Side-chain swaps in a minibinder against bacterial adenylate kinase

The surface that this binder covered on bacterial adenylate kinase was made mostly of helices and loops, rich in arginine and lysine, with acidic residues and small nonpolar patches among them. The 65-residue binder lay against it with two helices, the second supplying most of the contacts. All structures and binding effects here were model predictions, and experiments might show something different.

Target sequence: MNLIILGPQGSGKGTQAKLLADKYNLNHISTGELIRQEVASNSPFGRALQEKINTGELISDSELFSVLEKTPLNQKNGFILDGTPRNLFQAQELEKVFKRVGVKLDKVVLLTLSHEESLNRMRKRAEIEHRTDDNDEAMQKRLELYQNETVPVIDFYRQQGKVIEVNGTPDIDTVFRDIVSKLEDVKYVS

Starting binder: MELSKEERKEEIIEKAKEWISKLEENMEKYMEKNGGLDDEEYQYYRNNFALIFDDVDDQIDEIDQ

Predicted structure:
Amino acid sequence: MNLIILGPQGSGKGTQAKLLADKYNLNHISTGELIRQEVASNSPFGRALQEKINTGELISDSELFSVLEKTPLNQKNGFILDGTPRNLFQAQELEKVFKRVGVKLDKVVLLTLSHEESLNRMRKRAEIEHRTDDNDEAMQKRLELYQNETVPVIDFYRQQGKVIEVNGTPDIDTVFRDIVSKLEDVKYVS
Amino acid sequence: MELSKEERKEEIIEKAKEWISKLEENMEKYMEKNGGLDDEEYQYYRNNFALIFDDVDDQIDEIDQ
Repeated sequence: MNLIILGPQGSGKGTQAKLLADKYNLNHISTGELIRQEVASNSPFGRALQEKINTGELISDSELFSVLEKTPLNQKNGFILDGTPRNLFQAQELEKVFKRVGVKLDKVVLLTLSHEESLNRMRKRAEIEHRTDDNDEAMQKRLELYQNETVPVIDFYRQQGKVIEVNGTPDIDTVFRDIVSKLEDVKYVS
Repeated sequence: MELSKEERKEEIIEKAKEWISKLEENMEKYMEKNGGLDDEEYQYYRNNFALIFDDVDDQIDEIDQ
């Protein structure tokens, strides 16, 4: 079972990815975590990534996919990928990575939030963490960018019949049960 | 050295703010030198910002688990 999980900021997609990985014995692959692990390894590549972080130089898509290709995708009962793709270009490049590695994507779990619920969760996190760079205008713009970039990604996977859409608004356990229910229905048919 | 739950969150946020600040500085210098961003360049910067924001969210969620 090879999965991608998608969702807006505050949807809890990382938490759901971890729960799904535990239930189905999947390798949970977070691109942010992979970068941190490469940096922590102090490899030549990890030192180059750390230098980019320190100087604000861009981490390229090719560097992201290089980190991803180092991760064994054929272990356990499969994987759940969190943090990639974020746009259509990345979705298309990720397809090439899967082809090179010899894996097939089974489903994309899409967590949805209403615009207002996304804003509410972003505001609550900013209050708890005392972040001053997250005003309402900045949060609105980030949600608009997410929505504009996500529609082509969803359409790309929907055309392949791979999208499972789940409401991310309920509590963690309810969302998890809904995801599992929809995965078991599709798994049975597949 | 063991950090409290709140100290771990503060460290994550501080590192993210430093990275965001450097990325913004790089973007501003680039825009000044080149007269703005084209669509591809805009996507590269946005992807790097989103990487930071998503990673912060994931790390904070793990601590709150």

A script chose the swaps. Each variant was built on and compared with the reference, meaning the best design so far, which at first was the starting binder. Residues belong to the binder unless marked as the target's.

Q43N+D55Y changed two residues of helix 2. Q43 had only grazed target N87 and E149, while D55 had rested on target G32 and formed a salt bridge with target R36. Of the two designs, the reference was predicted to be the better binder by far. The variant could not be placed reliably on the target. Tyrosine could not preserve the salt bridge and may have been too bulky beside target G32, though its effect was not separated from that of Q43N.

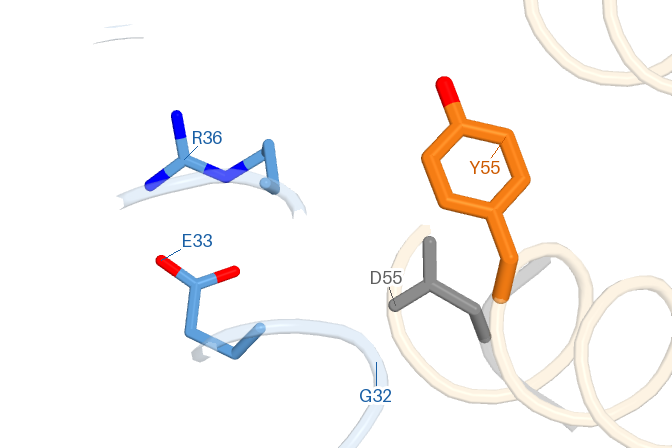
D55Y beside target G32, E33 and R36, with the old side chain in gray, the new one in orange and target residues in blue. Throughout, dashed lines are the polar contacts of just the one model drawn; only those that persist from model to model count as bonds in the text.

L23F enlarged a helix 1 leucine that had lightly touched target G56 and L58. The computed verdict was a severely impaired binder. No dependable bound structure emerged. Such faint contacts did not explain the loss, although the ring may have crowded the target loop or disturbed the binder's own packing.

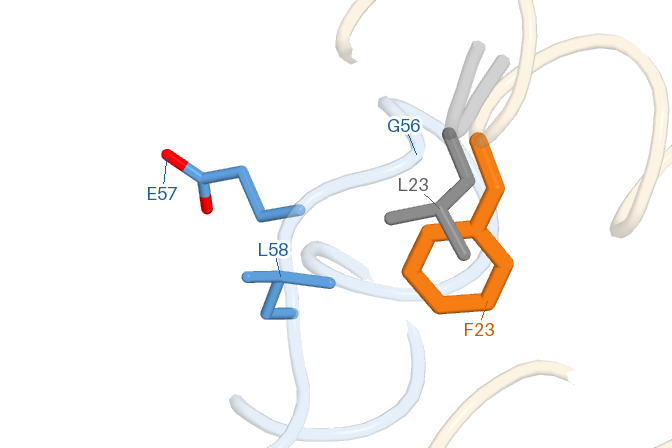
L23F near target G56, E57 and L58.

N47Q+L51Q placed two glutamines in helix 2, where N47 had hydrogen-bonded to target N87 and L51 had sat against target I35 and R86. What the pair produced in the model was much weaker binding. The variant's position on the target was uncertain. Burying a polar amide in place of leucine was a plausible cost, but this variant could not assign the loss to either swap.

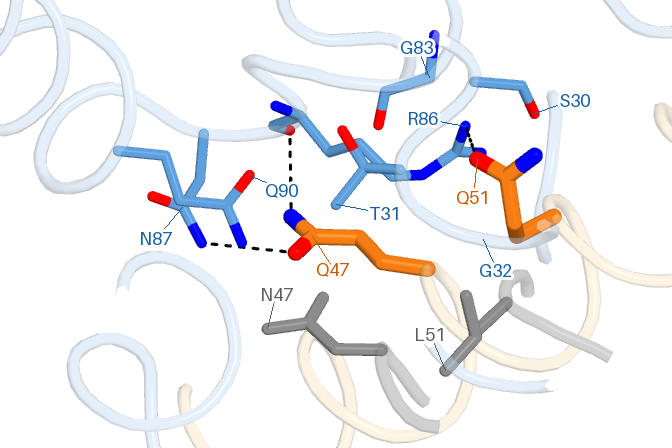
N47Q+L51Q with target T31, G32, R86, N87 and Q90.

D61E lengthened an acidic side chain in helix 2 that had formed a salt bridge with target R125. Against the reference, it was predicted to leave binding about the same, and it was not kept. The glutamate instead lay against target G12 and hydrogen-bonded to target T15, while binder D54 gained a hydrogen bond to target Q9. The new contacts may have roughly offset the lost salt bridge.

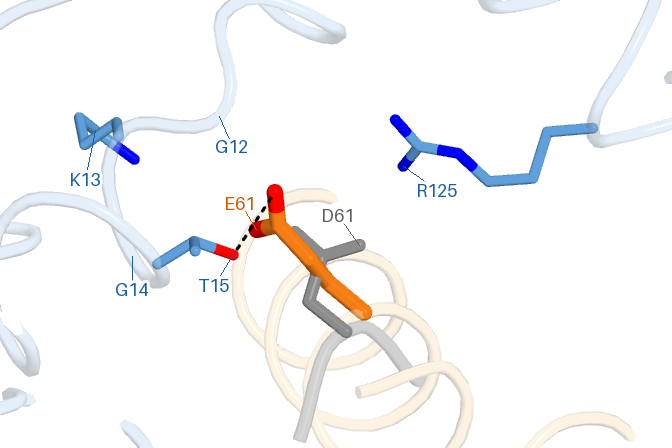
D61E among target G12, K13, T15 and R125.

N48V replaced a helix 2 asparagine that had leaned on target L58 and hydrogen-bonded to the backbone of target I59. Our calculations indicated that the swap strongly disfavored complex formation. They gave no trustworthy arrangement of the two chains. Valine's side chain cannot form hydrogen bonds, and its branching close to the backbone suits helices poorly, so either property could have contributed.

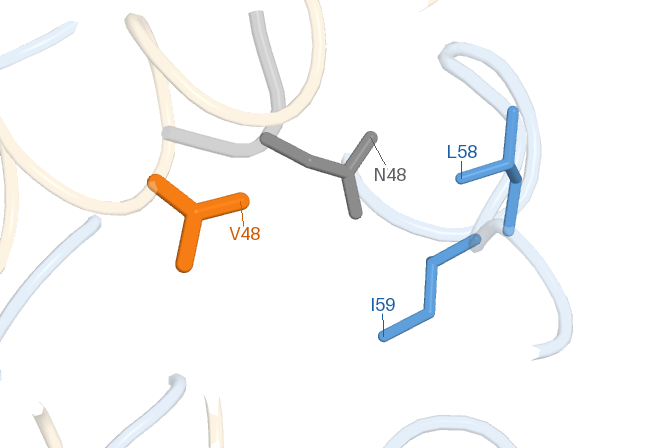
N48V next to target L58 and I59.

N48L+D54Q replaced the same asparagine along with D54, which had formed salt bridges from helix 2 to target K13 and R86. The variant's predicted affinity decreased sharply. Its contacts could not be read with confidence. Leucine suits helices but, like valine, lacks the amide, which pointed to the hydrogen bond with the target backbone as a shared problem. Removing a negative charge from a basic site may also have hurt.

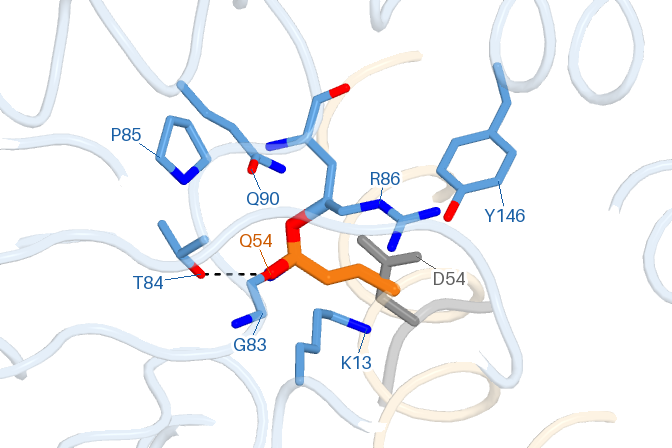
D54Q with target K13, P85, R86 and Y146.

K22L exchanged a helix 1 lysine that had rested against target N54. Between the reference and this variant, the better predicted binder was the reference. The leucine still met target N54 and reached target T55 too, so lost contact was not the explanation. A branched, greasy side chain may have been a poor match for these polar neighbors.

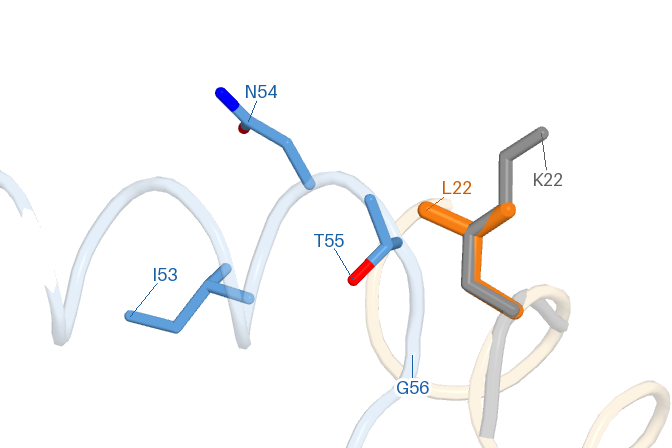
K22L alongside target I53, N54, T55 and G56.

L51V+D57L shortened the leucine that had lain against target I35 and R86. It also removed a helix 2 aspartate that had hydrogen-bonded to target Q9 and paired with the charge of target R125. The modelled verdict was a greatly impaired binder. No convincing complex was found. Valine may have underfilled the leucine's space, and L57 could not replace the polar bonds. Both variants altering L51 had fared badly, but each carried a second swap.

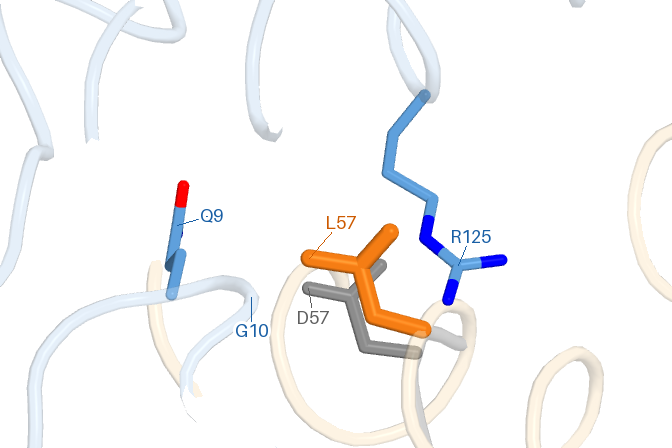
D57L near target Q9, G10 and R125.

R46M+N47F made two neighbors in helix 2 nonpolar. R46 had lain along target L145 and formed a salt bridge with target E149, and N47 had hydrogen-bonded to target N87. Together the swaps produced weaker predicted binding. M46 retained contact with target L145, and F47 pressed against target L64, R86 and Q90. Elsewhere, N26 gained a hydrogen bond to the backbone of target G56, and D55 came away from target G32. The added packing apparently did not repay the lost polar interactions, though neither swap was isolated.

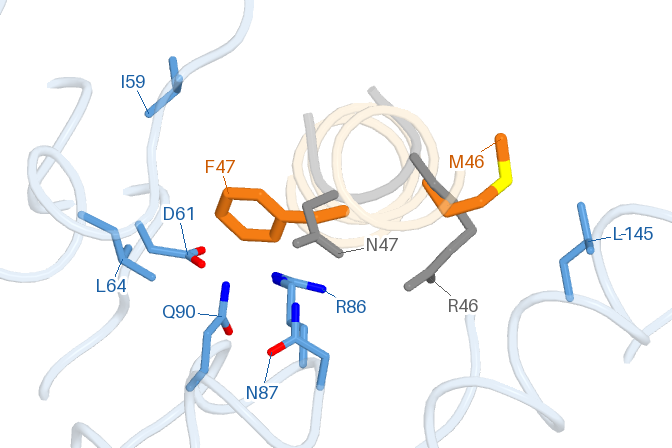
R46M+N47F with target L64, R86, N87, Q90 and L145.

K17E reversed the charge of a helix 1 residue that had just brushed target H130. Against the reference, still the starting design, it was predicted to make a better binder, and the variant became the new reference. E17 only skimmed target R131, while F49 gained contact with target L145. Direct contacts explained little, but a negative charge probably suited the neighborhood of target R131 and R142 better than a positive one.

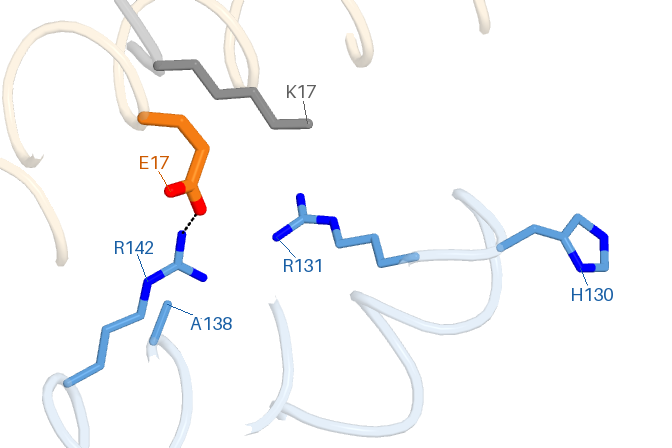
K17E near target H130, R131, A138 and R142.

E24K+R46Q changed a helix 1 glutamate with no lasting target contact, along with R46, which in the new reference only grazed target L145, N148 and E149. Our calculations indicated that the pair was roughly neutral toward complex formation, so the reference stood. K24 came just within reach of target D133, and Q46 settled on target L145. A50 gained contact with target R86, while F49 left target L145. The arginine therefore looked dispensable, unless the two swaps had offset each other.

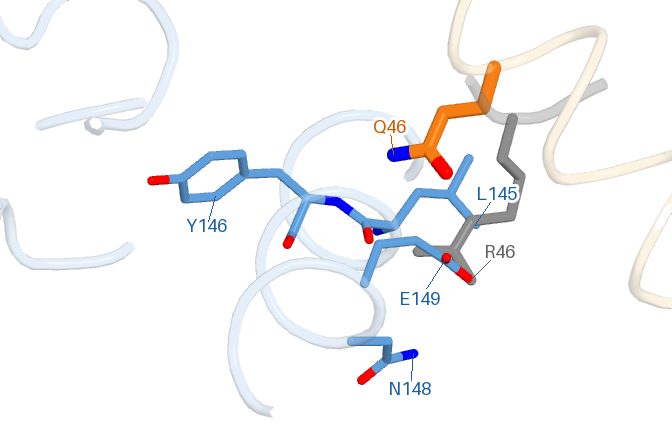
R46Q beside target L145, Y146, N148 and E149.

E17K+F53P restored the lysine at position 17 and put proline into helix 2. E17 had been in faint contact with target R131, and F53 with target Q9. The variant's computed affinity fell steeply. K17 lay against target E127 and H130, and P53 stayed marginally in touch with target Q9. K22, L23 and L51 picked up contacts, but I13 parted from target E129 and F49 from target L145. Undoing K17E likely explained part of the loss, and proline, which breaks a helix's backbone hydrogen bonding, may have added to it.

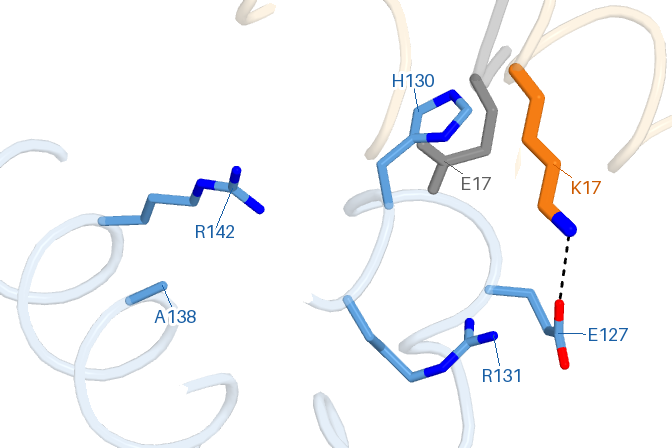
E17K with target E127, H130, R131 and R142.

N47Q+F53Y extended two helix 2 side chains. In the reference, N47 had only loosely approached target D61, R86, N87 and Q90, and F53 had hardly reached target Q9. Of the two designs, the variant was the better predicted binder, and both swaps were carried forward. Q47 hydrogen-bonded to target N87 and Y53 lay against target D134 and R142, although F49 lost contact with target L145. The longer amide may have reached its partner more easily, and tyrosine's hydroxyl may have suited the charged surroundings. Neither could take sole credit, but L51Q now seemed the likelier cause of the earlier N47Q+L51Q loss.

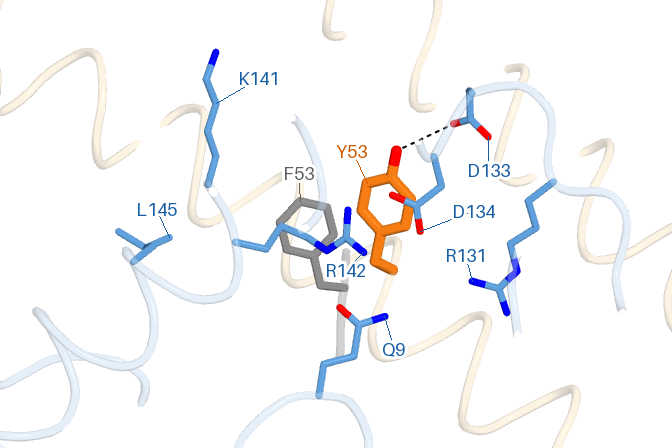
F53Y among target Q9, D133, D134 and R142.

Q43K+R46Q altered successive turns of helix 2, where Q43 had skimmed target E149 and R46 had rested on target L145. The computed verdict was an improved binder, which became the reference. K43 lay against target L145 and E149, and Q46 against target K141 and L145. New hydrogen bonds joined Y44 to target D61 and Y53 to the backbone of target D133. The pair in effect moved a positive charge, plausibly toward target E149 and away from target K141. R46Q had brought no gain alongside E24K, but on a different reference, so the benefit could not be assigned to Q43K alone.

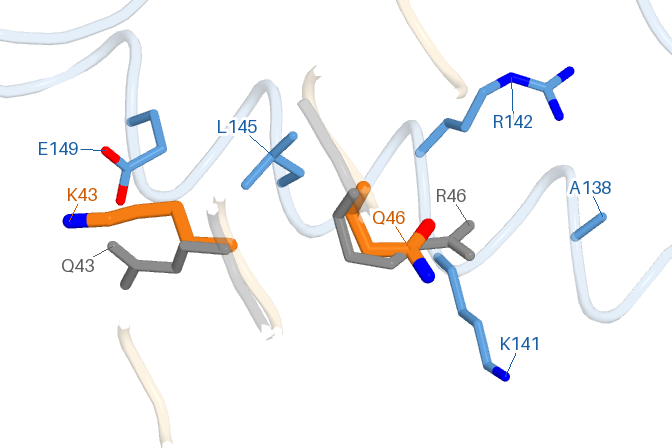
Q43K+R46Q facing target K141, R142, L145 and E149.

K22A+E40Q trimmed the lysine lying against target N54 and neutralized a helix 2 glutamate that had no persistent target contact. The variant produced essentially unaltered binding in the model and was not kept. A22 lightly touched target I53 through G56, and Q40 remained off the interface. L23 gained contact with target G56, while Y44 lost its hydrogen bond to target D61. The lysine thus seemed unnecessary, suggesting that K22L had suffered from the leucine itself more than from the missing charge.

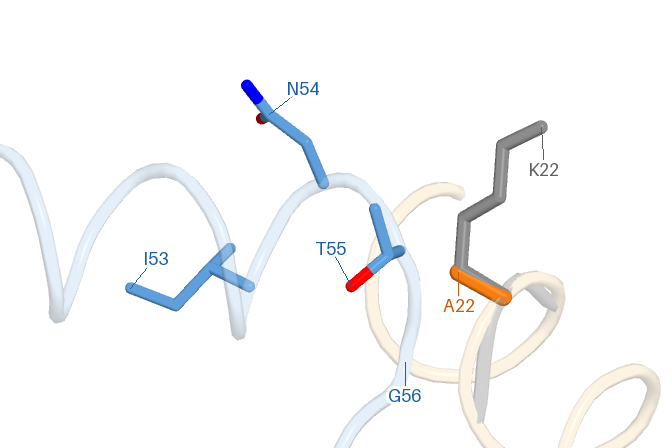
K22A alongside target I53, N54, T55 and G56.

The best design overall was K17E+Q43K+R46Q+N47Q+F53Y. It was predicted to bind far better than the starting binder, and its interface was modelled with confidence.

Final binder: MELSKEERKEEIIEKAEEWISKLEENMEKYMEKNGGLDDEEYKYYQQNFALIYDDVDDQIDEIDQ

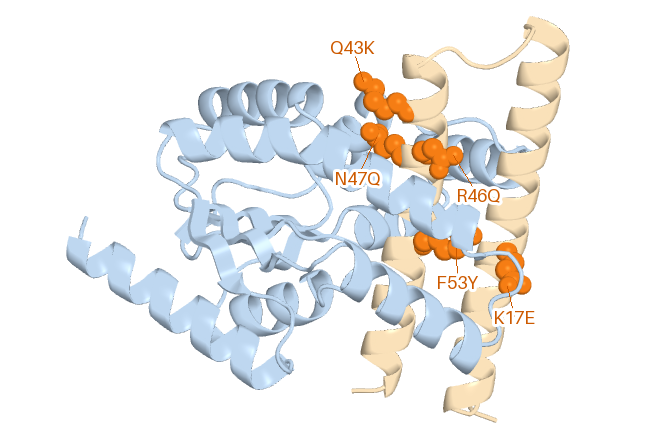
The whole final complex, with the target in pale blue, the binder in pale orange and the side chains that differ from the start as orange spheres.

For this target, the predictions favored a second helix that presented acidic side chains to basic ones. In the final complex, D54 paired with target R86, D55 with target R36, D57 with target R125 and R131, D61 with target R125, and E62 with target K18. Beside these, the favored designs kept an asparagine at 48 to bond to the backbone of target I59 and a leucine at 51 against target T31 and I35. W19 and Y45 covered the nonpolar patch of target I53, L58 and I59, although neither was varied.

Around that core, the predictions favored glutamate at 17 near the target loop bearing R131, glutamine at 47 together with tyrosine at 53, and lysine at 43 together with glutamine at 46. They tolerated glutamate at 61 and, in paired swaps, alanine at 22 and charge changes at 24 and 40.

They disfavored nonpolar replacements for N48, phenylalanine at 23, leucine at 22 and a nonpolar pair at 46 and 47. Replacing L51, removing the charge from D54, D55 or D57, or placing proline at 53 also accompanied large predicted losses, though each was seen only alongside another swap.